Researcher: The target is a DUF982 domain-containing protein from Hyphomicrobiales: MWFQPPVSVMTDKPGLSISISSVERAAEQLLTWQESGPKWRLAVAACLDALGGKGTPDQARAAFVDAAKECGMWLGG

The starting nanobody, numbered sequentially like the target, is: QLQLVESGGGLVQAGGSMRLSCAASRNIARDLMGWHRQAPGKQRELVAKILLNLTHYADSVKGRFTISRDNTKNTVYLQMNSLKVEDTAVYYCAAWDILRDRDYWGQGTQVTVSS

The predicted pose of the binder on its target:
């Protein structure tokens, strides 16, 4: 399930980023993060809803951006 | 409320295999499920977690352990292969109810790997 524009997030290597443009990739990225704050929880729920047909990719994207900002991984998008 | 009951632990020789089970008291298809472990004198650490068909593993167990679930039995499994003495720990099943922001823990099952 695609969304636009892509969301850029940090990796564990300084100066390296990855670009996320699908709900499936966003969910995978969320699982790799070691933190579980409130925005992270909402992002996982939004991804589950979109994948289950009860939400939209844009809703999942917005929640994923919030989660990335919460844990300090957001770079743009 | 959610109750989690681990089973399947015990004594195993290094290089051996063991499968842990975690029976849940309700449907867990939309929960984040995981296995953690705590060795003597150490902090509890994540081993593996699963959400839908997406999995994540600690580096120390990647390639040797496999987390899976059977939603028809409300059960999560941890298949442990190529066991090492350093895998000796109490293994805990955990569930995170994402919508209610609550986590639940089992009481743990002991795994002992002998050389």
């Amino acid at each position: 399930m695609w969304f636009q524009p892509p969301v850029s997030v940090m990796t564990d290597k300084p100066g390296l980023s990855i670009s996320i443009s699908s709900v499936e990739r966003a969910a995978e990225q969320l699982l790799t993060w070691q933190e579980s704050g409130p925005k992270w929880r909402l992002a996982v729920a939004a991804c589950l809803d979109a994948l289950g047909g009860k939400g939209t990719p844009d809703q999942a994207r917005a929640a994923f951006v919030d989660a990335a900002k919460e844990c300090g991984m957001w770079l743009g998008g | 409320q959610l109750q989690l009951v681990e089973s399947g632990g015990g004594l195993v020789q290094a290089g051996g295999s063991m499968r842990l089970s975690c029976a849940a008291s309700r449907n867990i298809a939309r929960d984040l499920m995981g296995w953690h472990r705590q060795a003597p004198g150490k902090q509890r650490e994540l081993v593996a977690k699963i959400l839908l068909n997406l999995t994540h593993y600690a580096d120390s167990v990647k390639g040797r352990f496999t987390i899976s679930r059977d939603n028809t039995k409300n059960t999560v499994y941890l298949q442990m292969n190529s066991l090492k003495v350093e895998d000796t720990a109490v293994y805990y099943c955990a569930a995170w109810d994402i919508l209610r922001d609550r986590d639940y823990w089992g009481q743990g099952t002991q795994v002992t790997v002998s050389s």

Modeller: All structures and binding effects here are computed, not measured.

Researcher: The first trial swaps binder K to L at position 49 and D to E at 101. K49 touches target L31 and hydrogen-bonds to its backbone; D101 salt-bridges target R41. Is predicted binding worse?

Modeller: Yes, far worse, so the start remains our reference. No reliable pose emerges. Leucine cannot make that hydrogen bond, but either swap could be responsible.

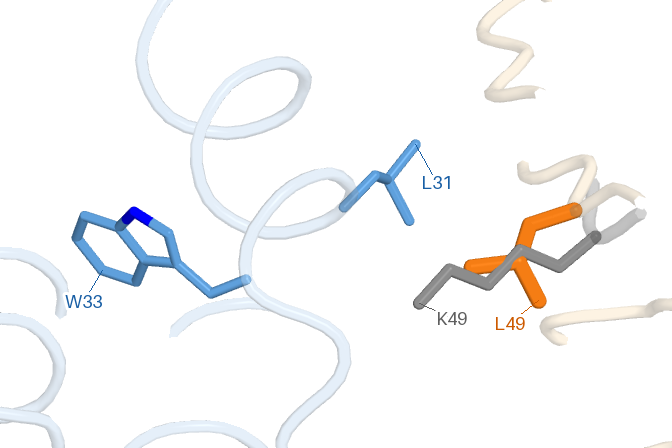
K to L at position 49 near target L31 and W33, with the old side chain gray, the new orange and target residues blue. Each close-up shows one of several predicted models, with close polar atoms joined by dashes; a bond that most other predictions lack is treated as absent in the text.

Researcher: Rank K to D at position 49 plus L to D at 51 against the reference. Both original residues touch target L31, and binder L51 also meets V44 and L48.

Modeller: The reference is predicted to bind far more strongly. The variant cannot be placed confidently, plausibly because carboxylates suit this hydrophobic patch poorly.

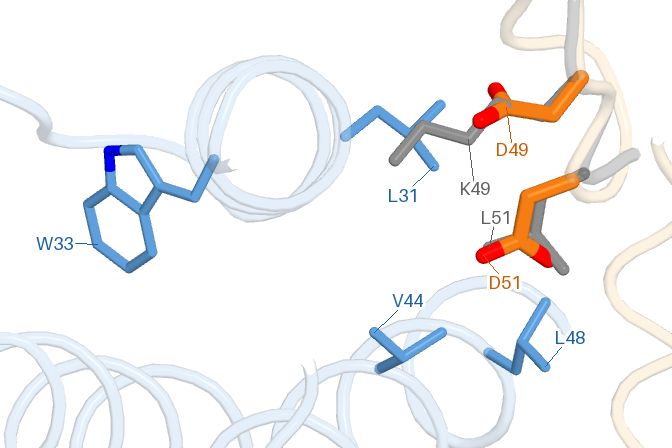
Aspartate swaps at 49 and 51, overlaid on the earlier pose, with target L31, W33, V44 and L48.

Researcher: Binder L52 rests against target L48. Should I expect L to M at position 52 to change binding?

Modeller: Expect it to stay intact; we keep leucine. Methionine reaches target L51 as well as L48, without evident benefit.

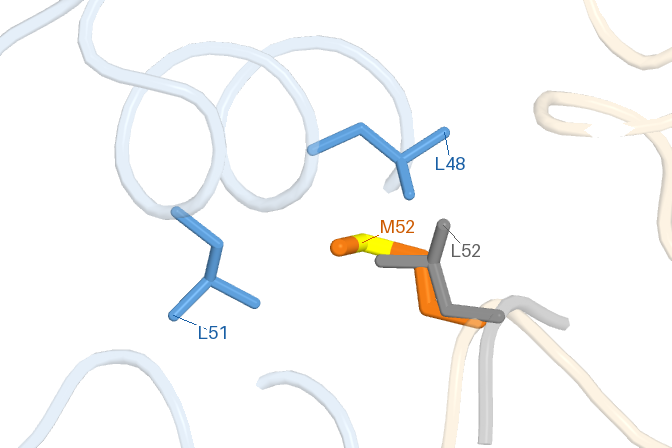
L to M at position 52, with target L48 and L51.

Researcher: Is R to P at position 30 with I to F at 98 worse? Binder R30 touches target L48 and salt-bridges D49; I98 contacts target R41, V44 and A45.

Modeller: Yes, predicted binding is worse, with no dependable pose. Proline may constrain its loop, or phenylalanine may crowd the target helix.

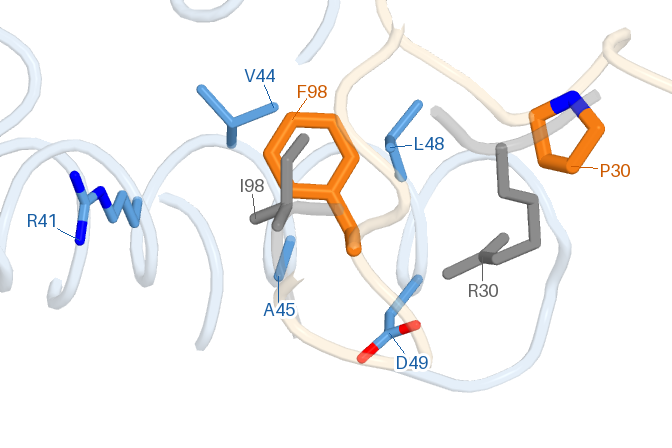
Swaps to P30 and F98, with target R41, V44, A45, L48 and D49.

Researcher: How does I to A at position 98 with L to Y at 99 rank? Binder I98 lies against that helix, while L99 only grazes target A45.

Modeller: The variant is predicted stronger and becomes the reference. A98 touches target A45, and Y99 hydrogen-bonds to target D49. Binder H56 and W96 gain contacts with target T32 and V44, respectively. A smaller residue beside a new hydroxyl may seat the CDR3 loop better, though neither swap is isolated.

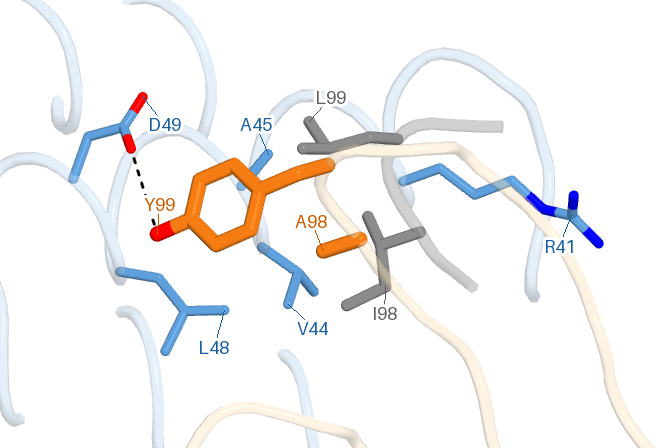
Swaps to A98 and Y99, with target R41, V44, A45, L48 and D49.

Researcher: Would R to Y at position 30 with L to I at 51 change binding? Binder R30 now hydrogen-bonds to target L48's backbone; binder L51 contacts target L31 and L48.

Modeller: The predicted change is for the worse. I51 keeps those contacts and binder L52 gains target L51, but Y30 only brushes L48. The lost hydrogen bond or isoleucine's branching might matter.

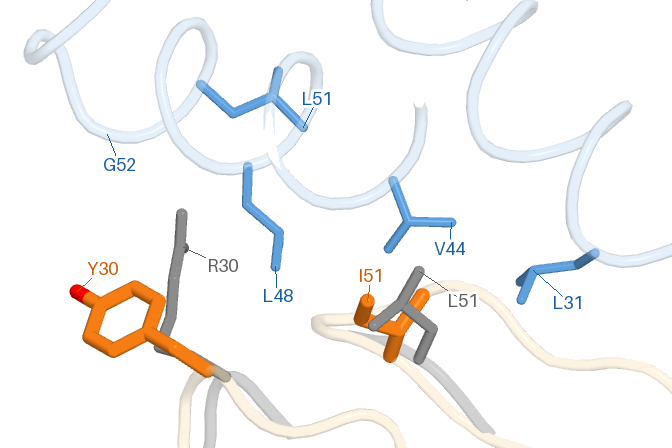
Swaps to Y30 and I51, with target L31, V44, L48 and L51.

Researcher: Is L to Q at position 32 with D to E at 101 worse? Binder L32 leans on target W40, and D101 pairs with target R41.

Modeller: Yes, far worse in the prediction, with no trustworthy pose. Glutamine may be too polar beside W40. However, both trials containing E101 fare badly, so its extra length is also suspect.

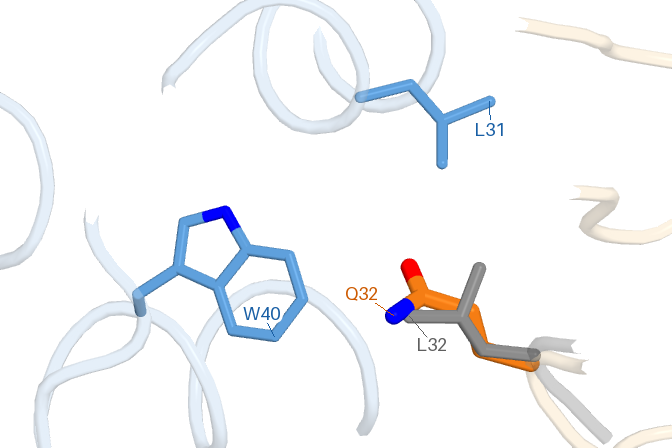
L to Q at position 32, with target L31 and W40.

Researcher: Binder D103 has no steady target contact. Which binds more strongly, D to S at position 103 or the reference?

Modeller: Neither; they are predicted equivalent, and aspartate stays. Serine also lacks a steady partner, probably explaining the tie.

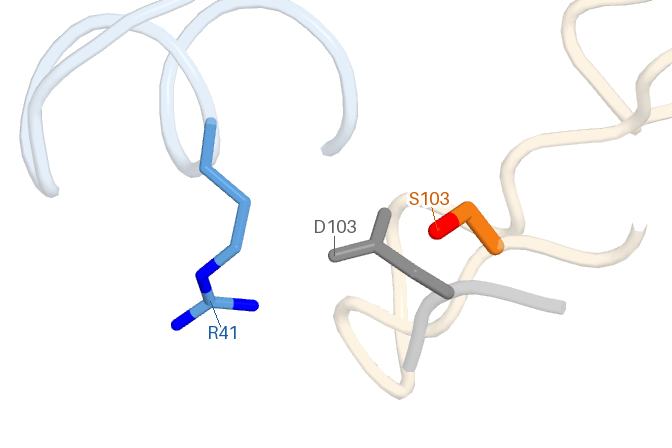
D to S at position 103, with target R41.

Researcher: Should R to S at position 30 leave binding intact, given arginine's hydrogen bond to target L48?

Modeller: Predicted binding stays intact, and we keep arginine. Serine only skims L48, and binder H56 loses target T32. The hydrogen bond therefore seems dispensable, making its loss a weak explanation for the Y30 and I51 result.

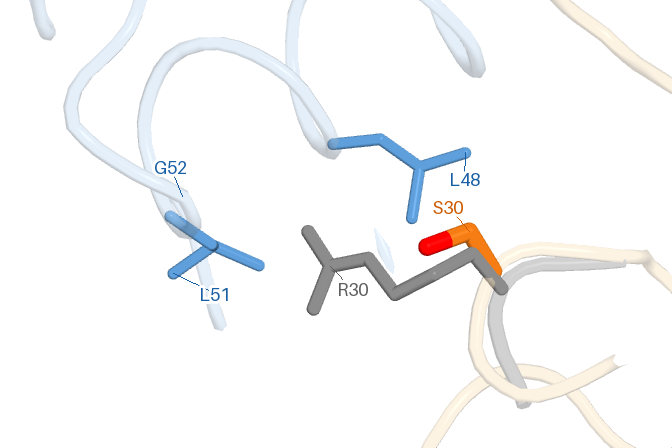
R to S at position 30, with target L48, L51 and G52.

Researcher: Binder L51 sits against target L31 and L48. Is L to M at position 51 worse?

Modeller: Yes, modelled binding weakens. Yet methionine keeps both contacts and adds target A27, while binder L52 gains target L51. The contacts don't explain this result.

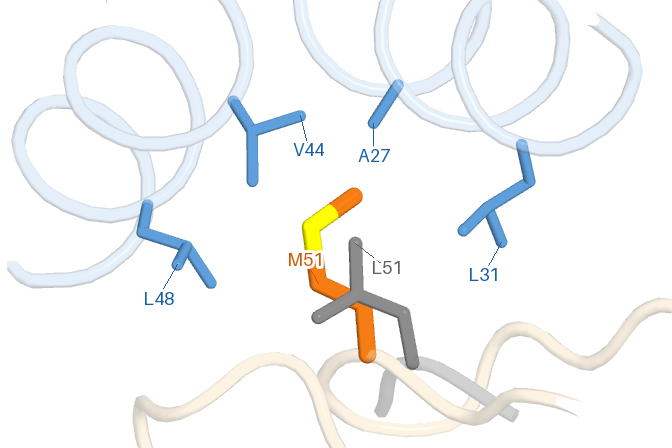
L to M at position 51, with target A27, L31, V44 and L48.

Researcher: Rank W to F at position 96 against the reference. This CDR3 tryptophan contacts target W40, R41 and V44.

Modeller: The variant is predicted far stronger and becomes the reference. Phenylalanine keeps those partners, while binder L32 gains target L31 and A98 gains target V44. The smaller ring probably lets its neighbours settle closer.

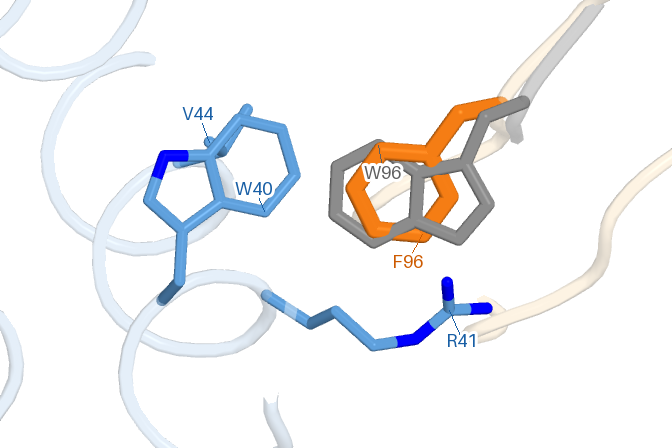
W to F at position 96, with target W40, R41 and V44.

Researcher: Would R to D at position 102 with D to L at 103 change binding? Binder R102 grazes target R41, which D103 now salt-bridges.

Modeller: Expect a change for the worse. Neither new residue holds a target contact, and F96 loses target V44. Binder K49 gains a salt bridge to target E35, and Y99 and D101 add packing against target A45 and R41, respectively. Losing the D103 bridge may outweigh those gains, though the swaps aren't separated.

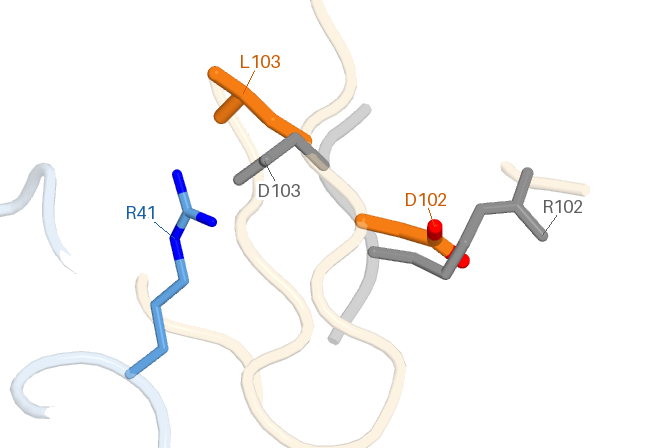
Swaps to D102 and L103, with target R41.

Researcher: Is R to D at position 30 with L to W at 51 worse? Binder R30 touches target L48 and bonds to its backbone; binder L51 meets target L31 and L48.

Modeller: No, predicted binding is better, making this the reference. D30 still touches L48, while W51 spans target A27, L30, V44, C47 and L48. The broad ring plausibly fills hydrophobic space between the helices, but D30 may contribute too.

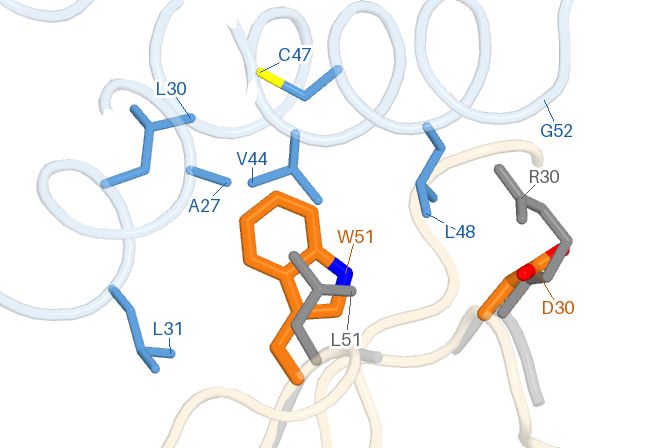
Swaps to D30 and W51, with target A27, L30, V44, C47 and L48.

Researcher: How does D to M at position 30 with L to W at 32 rank? Binder D30 contacts target L48; L32 contacts target L31 and W40.

Modeller: The reference is predicted far stronger. W32 keeps both partners, M30 scarcely reaches L48, and binder D101 loses its backbone hydrogen bond to target R41. Tryptophan may be too bulky here, though methionine could share the blame.

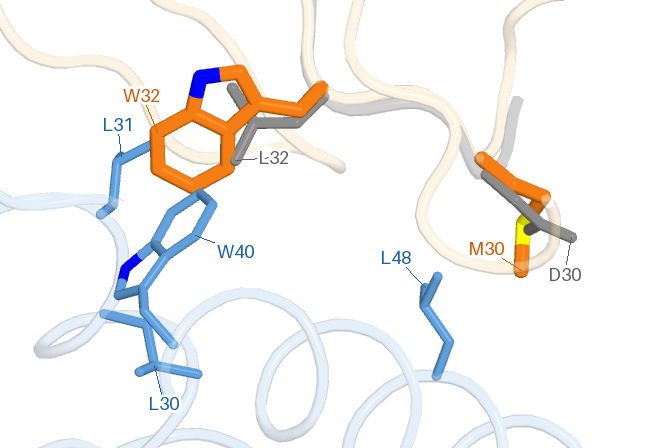
Swaps to M30 and W32, with target L30, L31, W40 and L48.

Researcher: Binder L52 now only brushes target L48 and L51. Should L to I at position 52 change binding?

Modeller: No real change is predicted, so leucine stays. Isoleucine rests against L48; this position seems tolerant of similar hydrophobic residues.

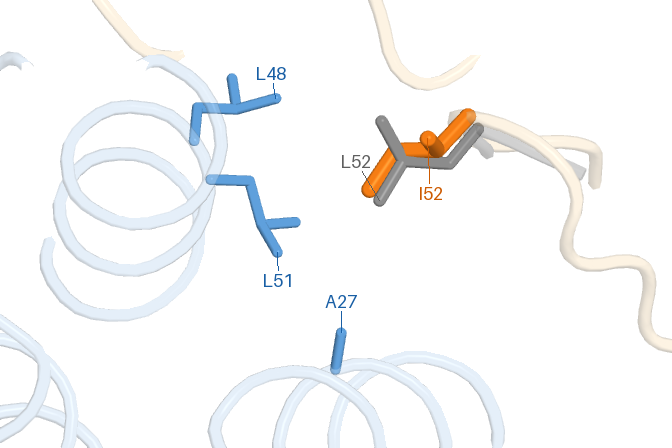
L to I at position 52, with target A27, L48 and L51.

Researcher: Binder T55, in CDR2, grazes target L31. Is T to V at position 55 worse?

Modeller: No, predicted binding is comparable, and threonine stays. Valine makes the same glancing contact, suggesting the hydroxyl matters little.

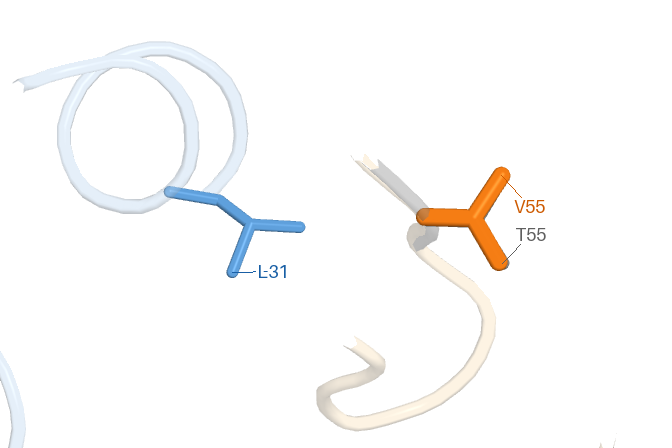
T to V at position 55, with target L31.

Researcher: Which design is best overall?

Modeller: The one carrying D30, W51, F96, A98 and Y99, predicted to bind far better than the start: QLQLVESGGGLVQAGGSMRLSCAASRNIADDLMGWHRQAPGKQRELVAKIWLNLTHYADSVKGRFTISRDNTKNTVYLQMNSLKVEDTAVYYCAAFDAYRDRDYWGQGTQVTVSS

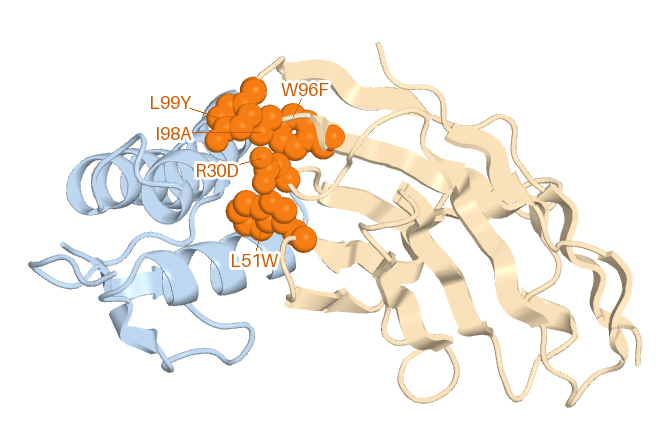
The final complex, with the target pale blue, the binder pale orange and side chains differing from the start as orange spheres.

Researcher: What does this target want from a binder?

Modeller: The predictions favor well-fitted hydrophobic side chains against its helices: a broad ring at binder position 51, leucine at 32, and a small residue at 98 beside tyrosine at 99. Phenylalanine replacing tryptophan at 96 is the only gain traced to a single swap. Binder L54 and H56 add packing but are untested.

They also favor keeping polar partners: binder K49 for target L31's backbone, Y99 for target D49, and aspartates at 101 and 103 for target R41. Binder positions 52 and 55 tolerate conservative swaps, and 30 doesn't need arginine.

They disfavor methionine at 51. On the less certain evidence of paired swaps, also avoid aspartate or isoleucine there, glutamine or tryptophan at 32, replacing K49, lengthening D101, or removing D103's salt bridge once it forms.